The target is an S26 family signal peptidase.

Target sequence: MLPAMAFAPIRRFVVEGESMLPRYANGDLVFASKSKRARVGQVRVLRHPYNPGMWLVKRVASVRGDDMTISSDNPDATRADSREFGHVPVAGSLRVIGRLRARS

Starting nanobody (VHH) sequence: EVQLVESGGRLVRTGGSLRLSCAASGYTFSLNVMGWFRQAPGKEREVVAAILEIIGDTWYADSVKGRFTISRDNAKNTVYLQMNSLKPEDTAVYYCARLDLLTDGDSDPSEYPYWGQGTQVTVSS

Modelled complex:
């Protein structure tokens, strides 16, 4: 029996920039899917709160109800995280469920 | 424990075509990504194409879009890379890789795909 009919859509992203070094490098493929429950330490892909055409890859730093704060693993490369945004909604974000290193 | 065996690499002329195969052994009905990578001498290994198995979504590096096609044969548990309009720049050892995706839990994504042994593709002028 195939369980495929119950799985959530998976989206694919390419990492740009250095904000999540060392684990996520420029050019890496990231696979993410819907996940309602955020937990500290998860990596999520989310739309930039002020520029919704842009997607960000960030780490969940704290969770408060339906909101979370997000951090960059390499914060010197960017300030585009909760240092700028404060709390952001969990809804609309996707949990990273796999990463394929583009270059080794 | 999945094992991957690539085959089909050989010498071909510029403009030619070649099909690589990657046979997987073991139970493979799971949420996973199968990928083809290549490594030219003196270069880093790079991803060429990927397929999200079961779902069938594909991705290609810009350098191969329109020339290479990744596909799978569900009955044979085999993933293929059809390579057309080959160029000398495509010369490399080609590796198959499999990444099992997270289904539950709180862990970071796996960083260690299973790898095949590699198959040499040489494109001559």
């Amino acid at each position: 029996m195939l369980p495929a009919m119950a799985f959530a859509p998976i989206r694919r992203f390419v990492v740009e920039g250095e904000s999540m070094l060392p684990r996520y490098a420029n050019g890496d493929l990231v696979f993410a899917s819907k996940s309602k429950r955020a937990r500290v330490g998860q990596v999520r892909v989310l739309r930039h709160p002020y520029n919704p055409g842009m997607w960000l890859v960030k780490r969940v730093a704290s969770v408060r109800g339906d909101d979370m704060t997000i951090s960059s693993d390499n914060p010197d490369a960017t300030r585009a995280d909760s240092r700028e945004f404060g709390h952001v909604p969990v809804a609309g974000s996707l949990r990273v469920i796999g990463r394929l290193r583009a270059r080794s | 424990e999945v094992q991957l065996v690539e085959s089909g690499g050989r010498l071909v002329r510029t403009g030619g075509s070649l099909r690589l195969s990657c046979a997987a052994s073991g139970y493979t009905f799971s949420l996973n990504v199968m990928g083809w990578f290549r490594q030219a001498p003196g270069k880093e290994r790079e991803v060429v194409a990927a397929i999200l198995e079961i779902i069938g979504d594909t991705w290609y590096a810009d350098s191969v879009k329109g020339r290479f096609t990744i596909s799978r044969d569900n009955a044979k548990n085999t993933v293929y890379l059809q390579m057309n309009s080959l160029k000398p720049e495509d010369t490399a050892v080609y590796y198959c890789a499999r990444l099992d995706l997270l289904t539950d839990g709180d862990s970071d994504p796996s960083e260690y795909p299973y790898w095949g042994q590699g198959t040499q593709v040489t494109v001559s002028s």

All structures and binding effects described here are computed predictions, and none is an experimental measurement.

The first mutant changes the binder's Asp57 to Tyr, Thr58 to Gln and Glu111 to Tyr. Asp57 grazes the target's Arg12, Thr58 makes a backbone hydrogen bond to it, and Glu111 forms a salt bridge with target Arg99. Predicted affinity falls, so the starting design remains the incumbent, the best design so far and the parent of the next mutant. The model cannot place this mutant reliably, but removing acidic side chains beside arginines plausibly costs electrostatic attraction.

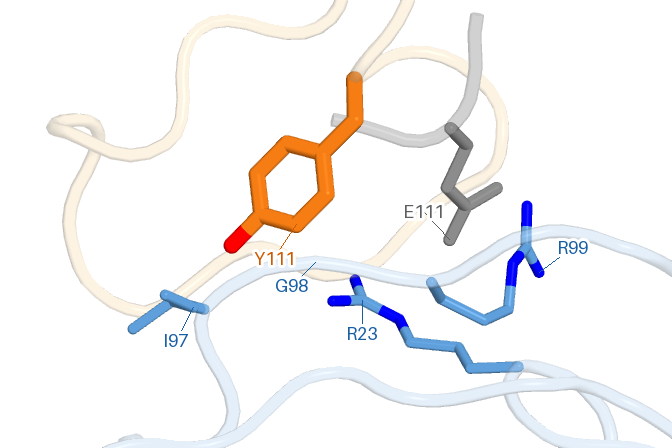
Binder Glu111 to Tyr, with the old side chain in gray, the new one in orange, and target Arg23, Ile97, Gly98 and Arg99 in blue. Throughout, dashed lines are the polar contacts of just the one model drawn; only those that persist from model to model count as bonds in the text.

Next come Leu31 to Gln, Leu99 to Trp and Gly105 to Tyr. The binder's Leu31 rests on target Ile10, its Leu99 lies along target Gly98, Arg99 and Leu100, and its Gly105 backbone hydrogen-bonds to target Arg95. This mutant ranks lower than the incumbent. Its binding geometry is uncertain, although large rings may fit poorly where a leucine and a glycine sit close to the target.

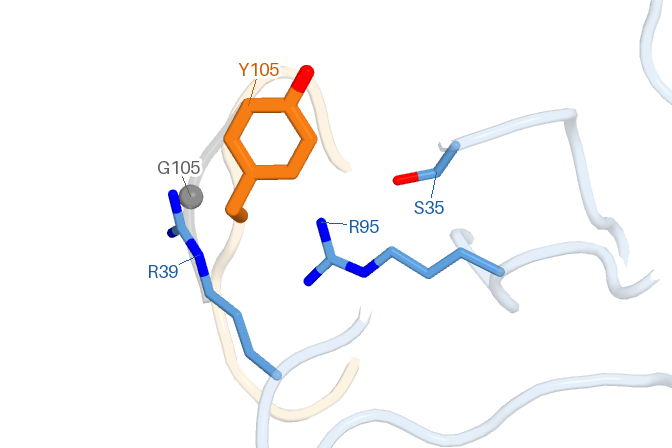
Binder Gly105 to Tyr, with target Ser35, Arg39 and Arg95.

The third mutant combines Ile55 to Val, Leu99 to Trp and Leu101 to Gln. The original side chains touch target Phe7, the Gly98 to Leu100 stretch and Ile97, respectively. It is predicted to bind worse, and no dependable pose emerges. Shortening one hydrophobic side chain, enlarging another and making a third polar could each spoil the fit to a nonpolar surface.

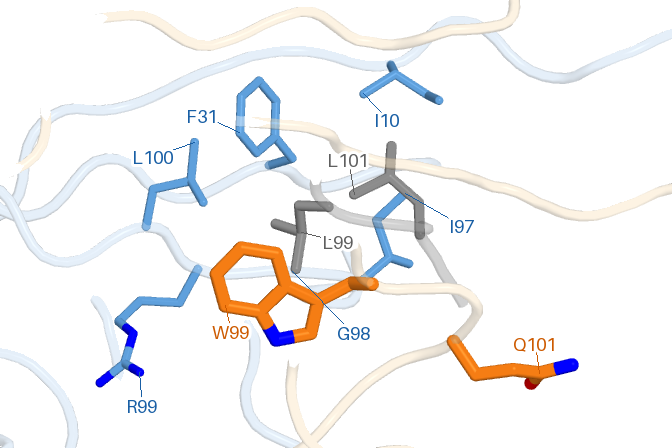
Binder Leu99 to Trp and Leu101 to Gln, with target Phe31, Ile97, Gly98, Arg99 and Leu100.

Phe29 to Ser, Leu99 to Arg and Asp108 to Glu follow. In the binder, Phe29 has no lasting target contact, Leu99 covers the strand around target Arg99, and Asp108 pairs with target Arg23 and Arg59. By the model, binding becomes less likely. The new contacts are unresolved, but an arginine at binder position 99 might be repelled by the target's own Arg99.

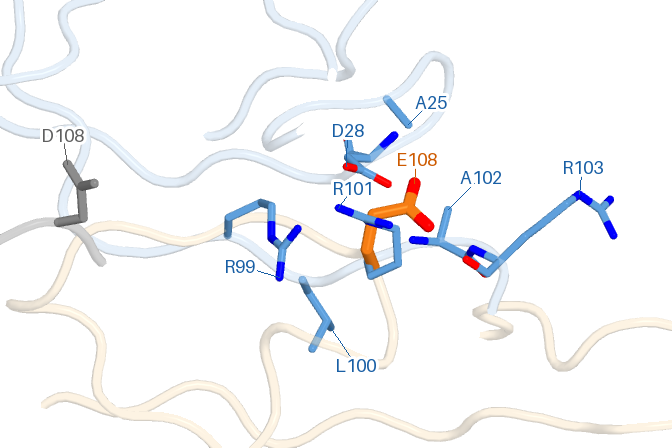
Binder Asp108 to Glu, overlaid on the incumbent's pose, with target Ala25, Asp28, Arg99 and Arg101.

Another mutant carries Val33 to Phe, Ile55 to Trp and Pro109 to Tyr. Val33 meets target Phe31, Ile55 meets target Phe7, and Pro109 nestles against target Val96, Ile97 and Gly98. Predicted affinity drops, and the model settles on no clear arrangement. Every replacement adds aromatic bulk at an existing contact, so crowding is a reasonable guess.

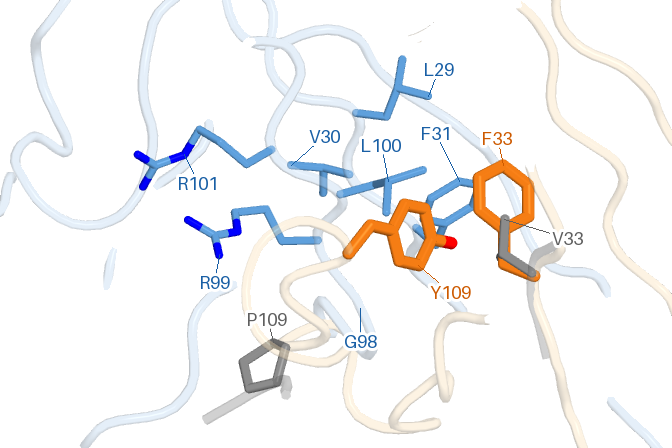
Binder Pro109 to Tyr and Val33 to Phe, overlaid on the incumbent's pose, with target Leu29, Phe31, Gly98 and Arg99.

Now consider Ala50 to Gly, Leu99 to Val and Leu101 to Trp. Ala50 only brushes target Leu29, while the two leucines cover the target strand from Ile97 to Leu100. The combination ranks below the incumbent. With no trustworthy pose, one can only suggest that valine reaches too little of the strand or that tryptophan needs too much room.

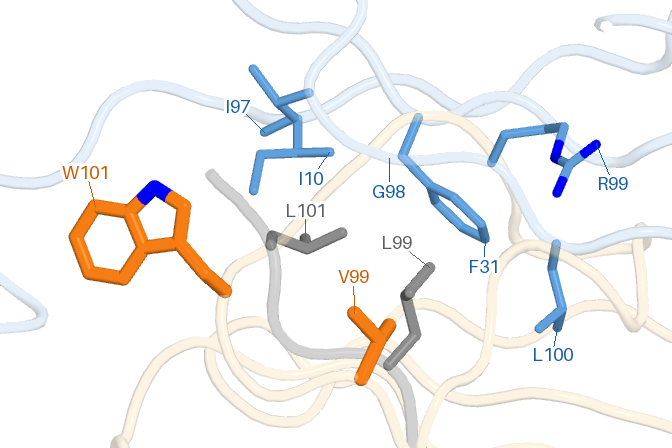
Binder Leu101 to Trp and Leu99 to Val, overlaid on the incumbent's pose, with target Phe31, Ile97, Arg99 and Leu100.

The seventh mutant takes Phe29 to Leu, Val33 to Asn and Asp106 to Asn. Phe29 has no regular partner, Val33 touches target Phe31, and Asp106 makes a salt bridge with target Arg39. Binding is predicted to weaken, and the complex is poorly defined. Asparagine may be unsuitable at both sites, being too polar for the aromatic ring and lacking the charge that complements arginine.

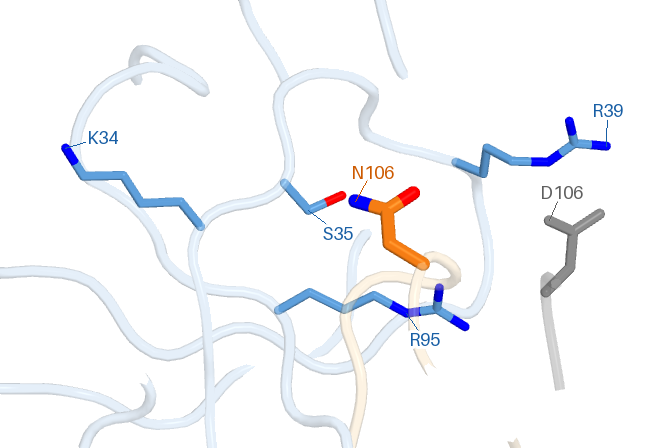
Binder Asp106 to Asn, overlaid on the incumbent's pose, with target Lys34, Ser35, Arg39 and Arg95.

Asp57 to Tyr, Thr58 to Trp and Asp106 to Gln are tried together. The first two positions lie by target Arg12, and the third pairs with target Arg39. The model judges this mutant less likely to bind and gives it no firm placement. The loss of negative charge opposite a basic surface is again a possible cause.

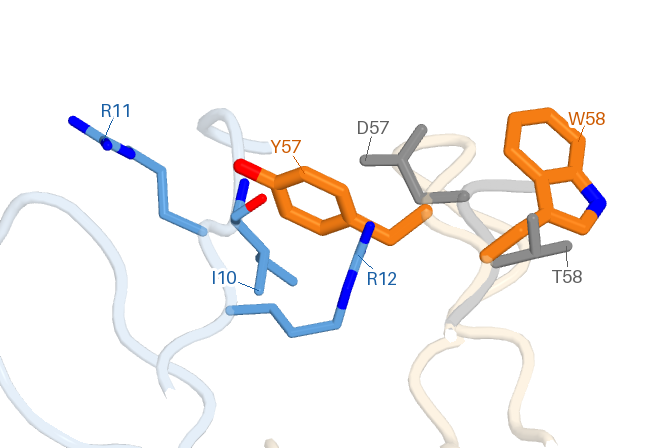
Binder Asp57 to Tyr and Thr58 to Trp, overlaid on the incumbent's pose, with target Ile10, Arg11 and Arg12.

The next set is Phe29 to Ser, Val33 to Leu and Pro109 to Asp. Phe29 makes no consistent contact, whereas Val33 leans on target Phe31 and Pro109 on target Val96 through Gly98. Predicted affinity falls. No reliable structure shows why, but aspartate would put a charge against a nonpolar patch and remove the stiffness that proline gives the CDR3 loop.

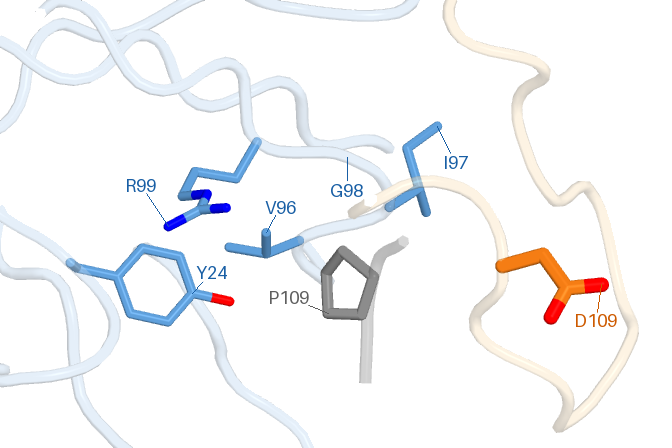
Binder Pro109 to Asp, overlaid on the incumbent's pose, with target Tyr24, Val96, Ile97 and Gly98.

The tenth mutant has Phe29 to Val, Ala50 to Phe and Leu101 to Tyr. Phe29 lacks a stable partner, Ala50 just reaches target Leu29, and Leu101 lies against target Ile97. This one ranks far lower, and its pose is uncertain. A phenyl ring in place of a methyl group could disrupt local packing, though the other replacements may share the blame.

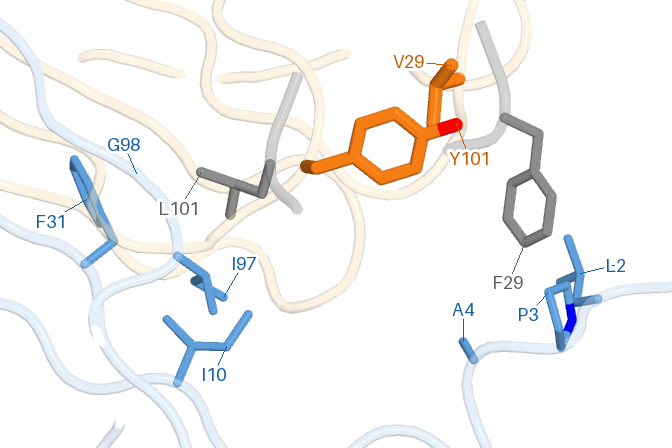
Binder Leu101 to Tyr and Phe29 to Val, overlaid on the incumbent's pose, with target Pro3, Ile10, Phe31 and Ile97.

Leu52 to Ile, Ser107 to Asp and Glu111 to Trp come next. Leu52 touches target Ile10, the Ser107 backbone hydrogen-bonds to target Arg95, and Glu111 pairs with target Arg99. Predicted affinity rises sharply, and all three replacements pass into a new incumbent.

Ile52 keeps target Ile10 and also reaches Phe31. Asp107 forms salt bridges with target Arg39 and Arg95 and touches Gln42. Trp111 gives up the salt bridge, but hydrogen-bonds to target Tyr24 and lies across Ile97, Gly98 and Arg99. Nearby, binder Asp108 gains contact with target Tyr24 and Val43, while binder Pro109 leaves target Ile97 and Gly98. The new charge pairing and broader hydrophobic contact may both help, but their shares cannot be separated.

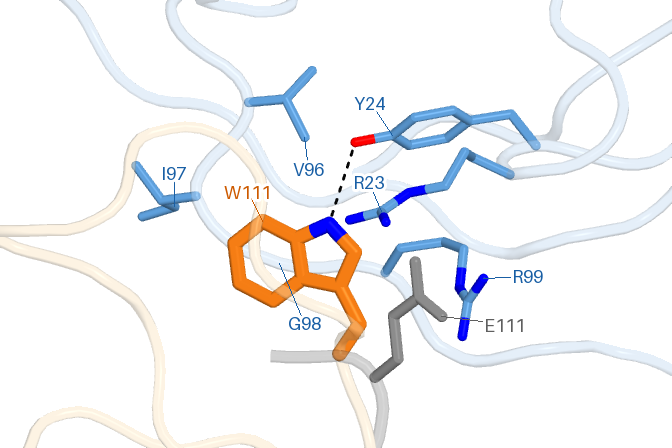
Binder Glu111 to Trp, with target Arg23, Tyr24, Ile97, Gly98 and Arg99.

On this background, the next mutant changes Leu99 to Ser, Asp107 to Val and Trp111 to Asp. Leu99 and Trp111 both cover the strand around target Gly98, and Asp107 engages target Arg39 and Arg95. It is predicted to bind much worse, so the incumbent stands. The model finds no convincing pose, perhaps because strand packing and charge pairing are stripped away together.

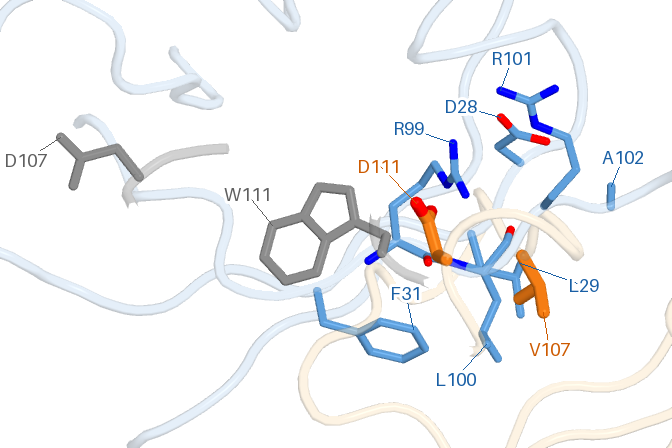
Binder Trp111 to Asp and Asp107 to Val, overlaid on the incumbent's pose, with target Asp28, Phe31, Arg99 and Arg101.

The thirteenth mutant combines Glu53 to Met, Asp108 to Glu and Trp111 to Glu. Glu53 has no persistent target contact. Asp108 pairs with target Arg23 and Arg59 and touches Tyr24 and Val43, while Trp111 contacts target Tyr24 and Ile97 through Arg99. The mutant ranks higher and becomes the incumbent, carrying all three replacements forward.

The restored Glu111 forms salt bridges with target Arg23 and Arg99, plus a backbone hydrogen bond to the latter. Glu108 keeps only the salt bridge to target Arg23, and Met53 finds no steady partner. Binder Pro109 settles on target Val96 and Ile97, and binder Ser110 gains a backbone hydrogen bond with that same Ile97, although Asp107 loses its Gln42 contact and Arg95 salt bridge. A closer fit of the loop along the target strand may outweigh these losses. Tryptophan at 111 is evidently dispensable in this setting, and glutamate at 108, seen earlier in a lower-ranking mutant, is acceptable here.

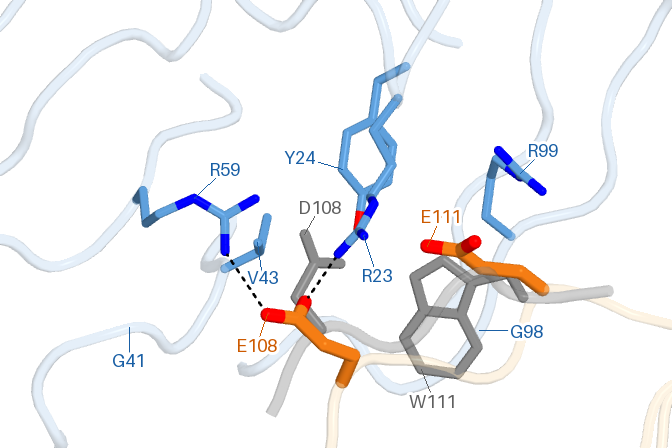
Binder Trp111 to Glu and Asp108 to Glu, with target Arg23, Tyr24, Val43, Arg59 and Arg99.

Ile52 to Thr, Asp57 to Trp and Glu108 to Gln follow. In the incumbent, Ile52 spans target Ile10 and Phe31, while Asp57 and Glu108 form salt bridges with target Arg12 and Arg23, respectively. Predicted affinity declines. Thr52 retains only target Phe31, Trp57 rests on Arg12 without pairing with its charge, and Gln108 hydrogen-bonds to the backbone of target Gly41. Binder Glu111 also loses its salt bridge to target Arg99, and binder Glu44 its contact with target Ser104. Neutral contacts seem to be poor substitutes for these charge pairs.

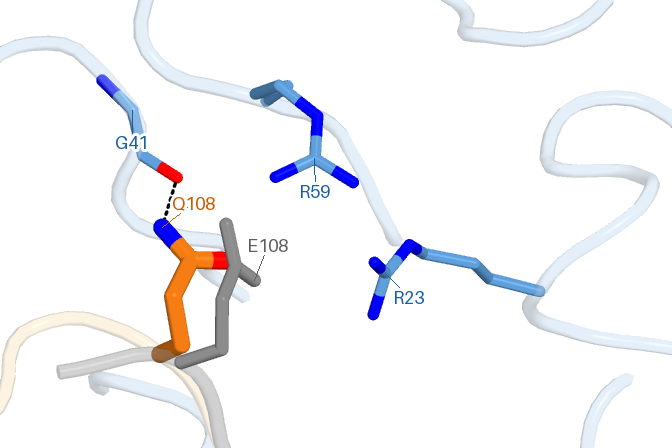
Binder Glu108 to Gln, with target Arg23, Gly41 and Arg59.

The next mutant makes Leu101 to Val, Leu102 to Met and Asp106 to Gly. Leu101 touches target Phe31 and Ile97, Leu102 holds target Ile97 through packing and a backbone hydrogen bond, and Asp106 pairs with target Arg39. By the model, it is far less likely to bind. Its contacts cannot be assigned, but reshaping the leucine pair while exchanging an acid for flexible glycine could loosen the loop's hold on the strand.

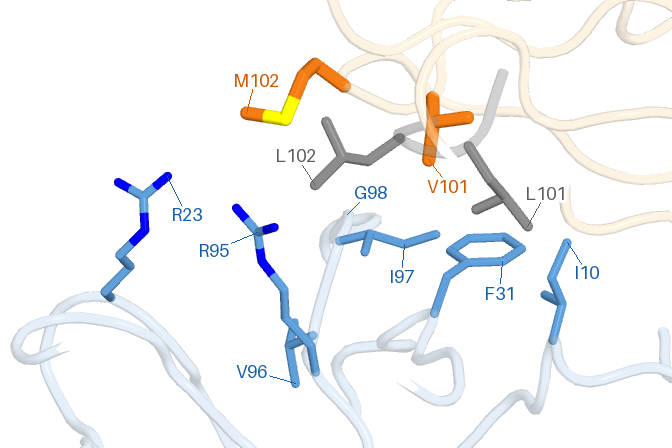
Binder Leu101 to Val and Leu102 to Met, with target Phe31, Arg95, Val96 and Ile97.

Now take Leu31 to Trp, Gly105 to Leu and Asp106 to Gly. The original residues contact target Ile10, Arg95 and Arg39, in that order. Predicted affinity falls steeply, and no secure pose is found. The Arg39 salt bridge is again forfeited, and shifting the glycine may also alter the loop's turn, since glycine allows backbone angles that leucine disfavors.

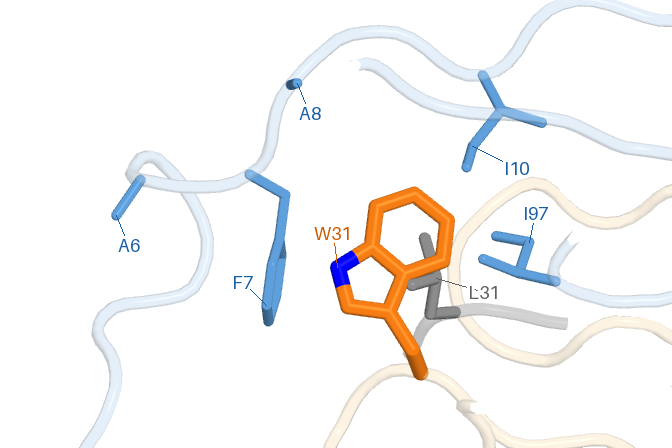
Binder Leu31 to Trp, with target Phe7, Ile10 and Ile97.

Another mutant brings Asp57 to Tyr, Ser110 to Trp and Glu111 to Arg. Asp57 pairs with target Arg12, Ser110 shares backbone hydrogen bonds with target Ile97 and Arg99, and Glu111 bridges target Arg23 and Arg99. It ranks far below the incumbent. Tyr57 merely leans on target Arg12, Trp110 trades the strand for contact with target Arg23, and Arg111 has no stable partner. Among other shifts, binder Glu108 loses its salt bridge, while binder Thr103 gains a backbone hydrogen bond to target Arg95. Charge reversal beside arginines and the broken backbone pairing are likely contributors.

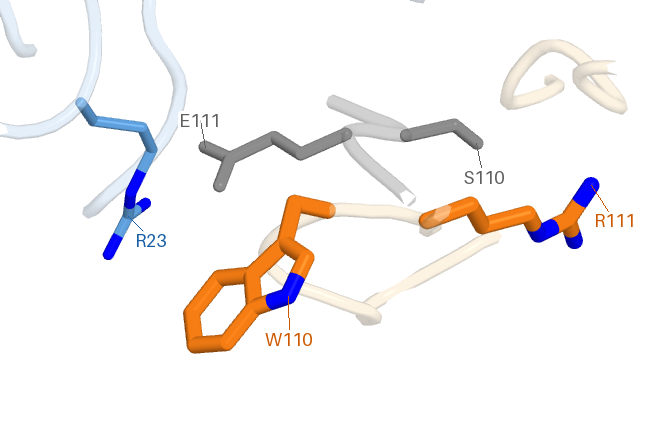
Binder Ser110 to Trp and Glu111 to Arg, with the incumbent overlaid on the mutant's pose and target Arg23 drawn.

Ile54 to Asn, Thr58 to Asn and Glu111 to Ala are then combined. Ile54 sits against target Phe7, Thr58 hydrogen-bonds to target Arg12, and Glu111 pairs with target Arg23 and Arg99. Much worse binding is predicted. Neither asparagine holds a target contact, and Ala111 only touches Arg99. Binder Asp57 also loses its salt bridge, and binder Leu99 slips off target Gly98 and Leu100, suggesting that the interface loosens at both CDR2 and CDR3.

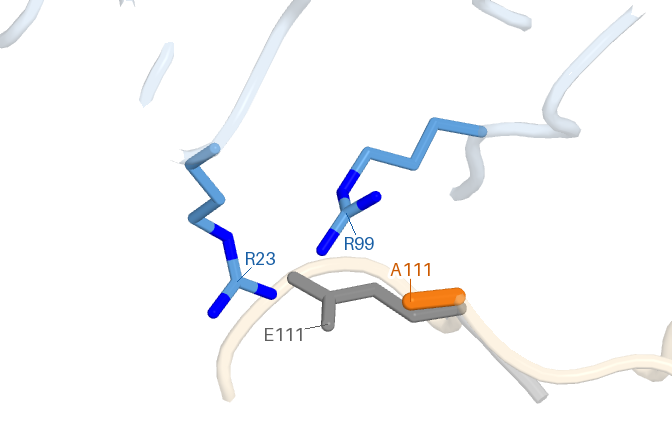
Binder Glu111 to Ala, with target Arg23 and Arg99.

The nineteenth mutant carries Ile54 to Glu, Ser110 to Leu and Glu111 to Tyr. Ile54 contacts target Phe7, Ser110 pairs with the target strand's backbone, and Glu111 engages target Arg23 and Arg99. Predicted affinity drops greatly, leaving the incumbent in place. The pose is unreliable, but placing a charge beside a phenyl ring while removing one from beside arginines probably mismatches both patches.

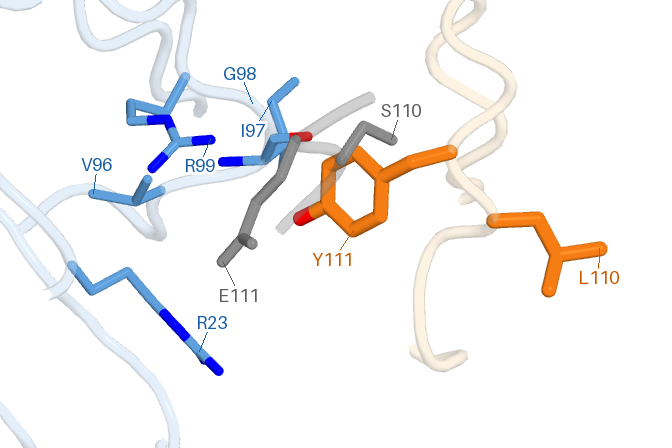
Binder Glu111 to Tyr and Ser110 to Leu, overlaid on the incumbent's pose, with target Arg23, Ile97 and Arg99.

The best design overall is the thirteenth mutant, which has a confidently modelled interface and is predicted to bind far better than the start. Its net replacements are Leu52 to Ile, Glu53 to Met, Ser107 to Asp and Asp108 to Glu.

Final sequence: EVQLVESGGRLVRTGGSLRLSCAASGYTFSLNVMGWFRQAPGKEREVVAAIIMIIGDTWYADSVKGRFTISRDNAKNTVYLQMNSLKPEDTAVYYCARLDLLTDGDDEPSEYPYWGQGTQVTVSS

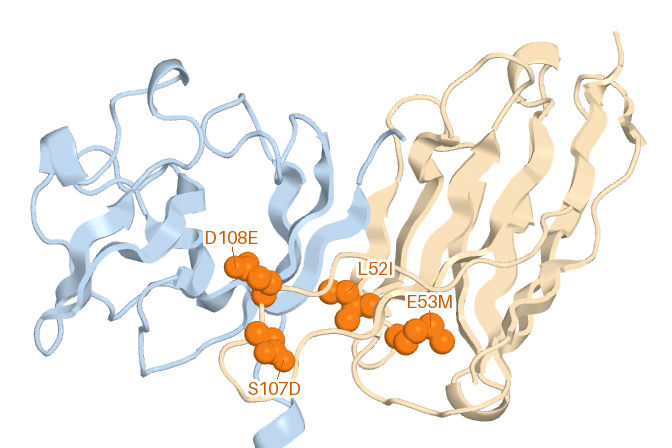
The whole final complex, with the target in pale blue, the binder in pale orange and the side chains that differ from the start as orange spheres.

Against this target, the predictions favor a CDR3 that lies along the strand from target Arg95 to Leu100 and offers acidic side chains to the surrounding arginines. Binder Leu99, Leu101, Leu102 and Pro109 supply moderately sized nonpolar surfaces, while Leu102 and Ser110 pair with the strand's backbone. Binder Asp106 meets target Arg39, Glu108 meets target Arg23, and Glu111 meets target Arg23 and Arg99, with Gly105 and Asp107 hydrogen-bonding through their backbones to target Arg95.

Outside CDR3, the favored binder has aliphatic side chains at positions 31, 33, 52 and 54 against target Phe7, Ile10 and Phe31, and keeps Asp57, Thr58 and Trp59 around target Arg12. Its framework residues 44 to 47, never varied here, hold the target's tail from Ala102 to Ser104.

The predictions generally disfavor combinations that neutralize or reverse the interface acids, make the hydrophobic contacts polar, or put large rings at snug positions, although tryptophan at 111 shows that a ring can be accommodated. Because every mutant changes several residues at once, these preferences are firmer as an overall pattern than as rules for any single position.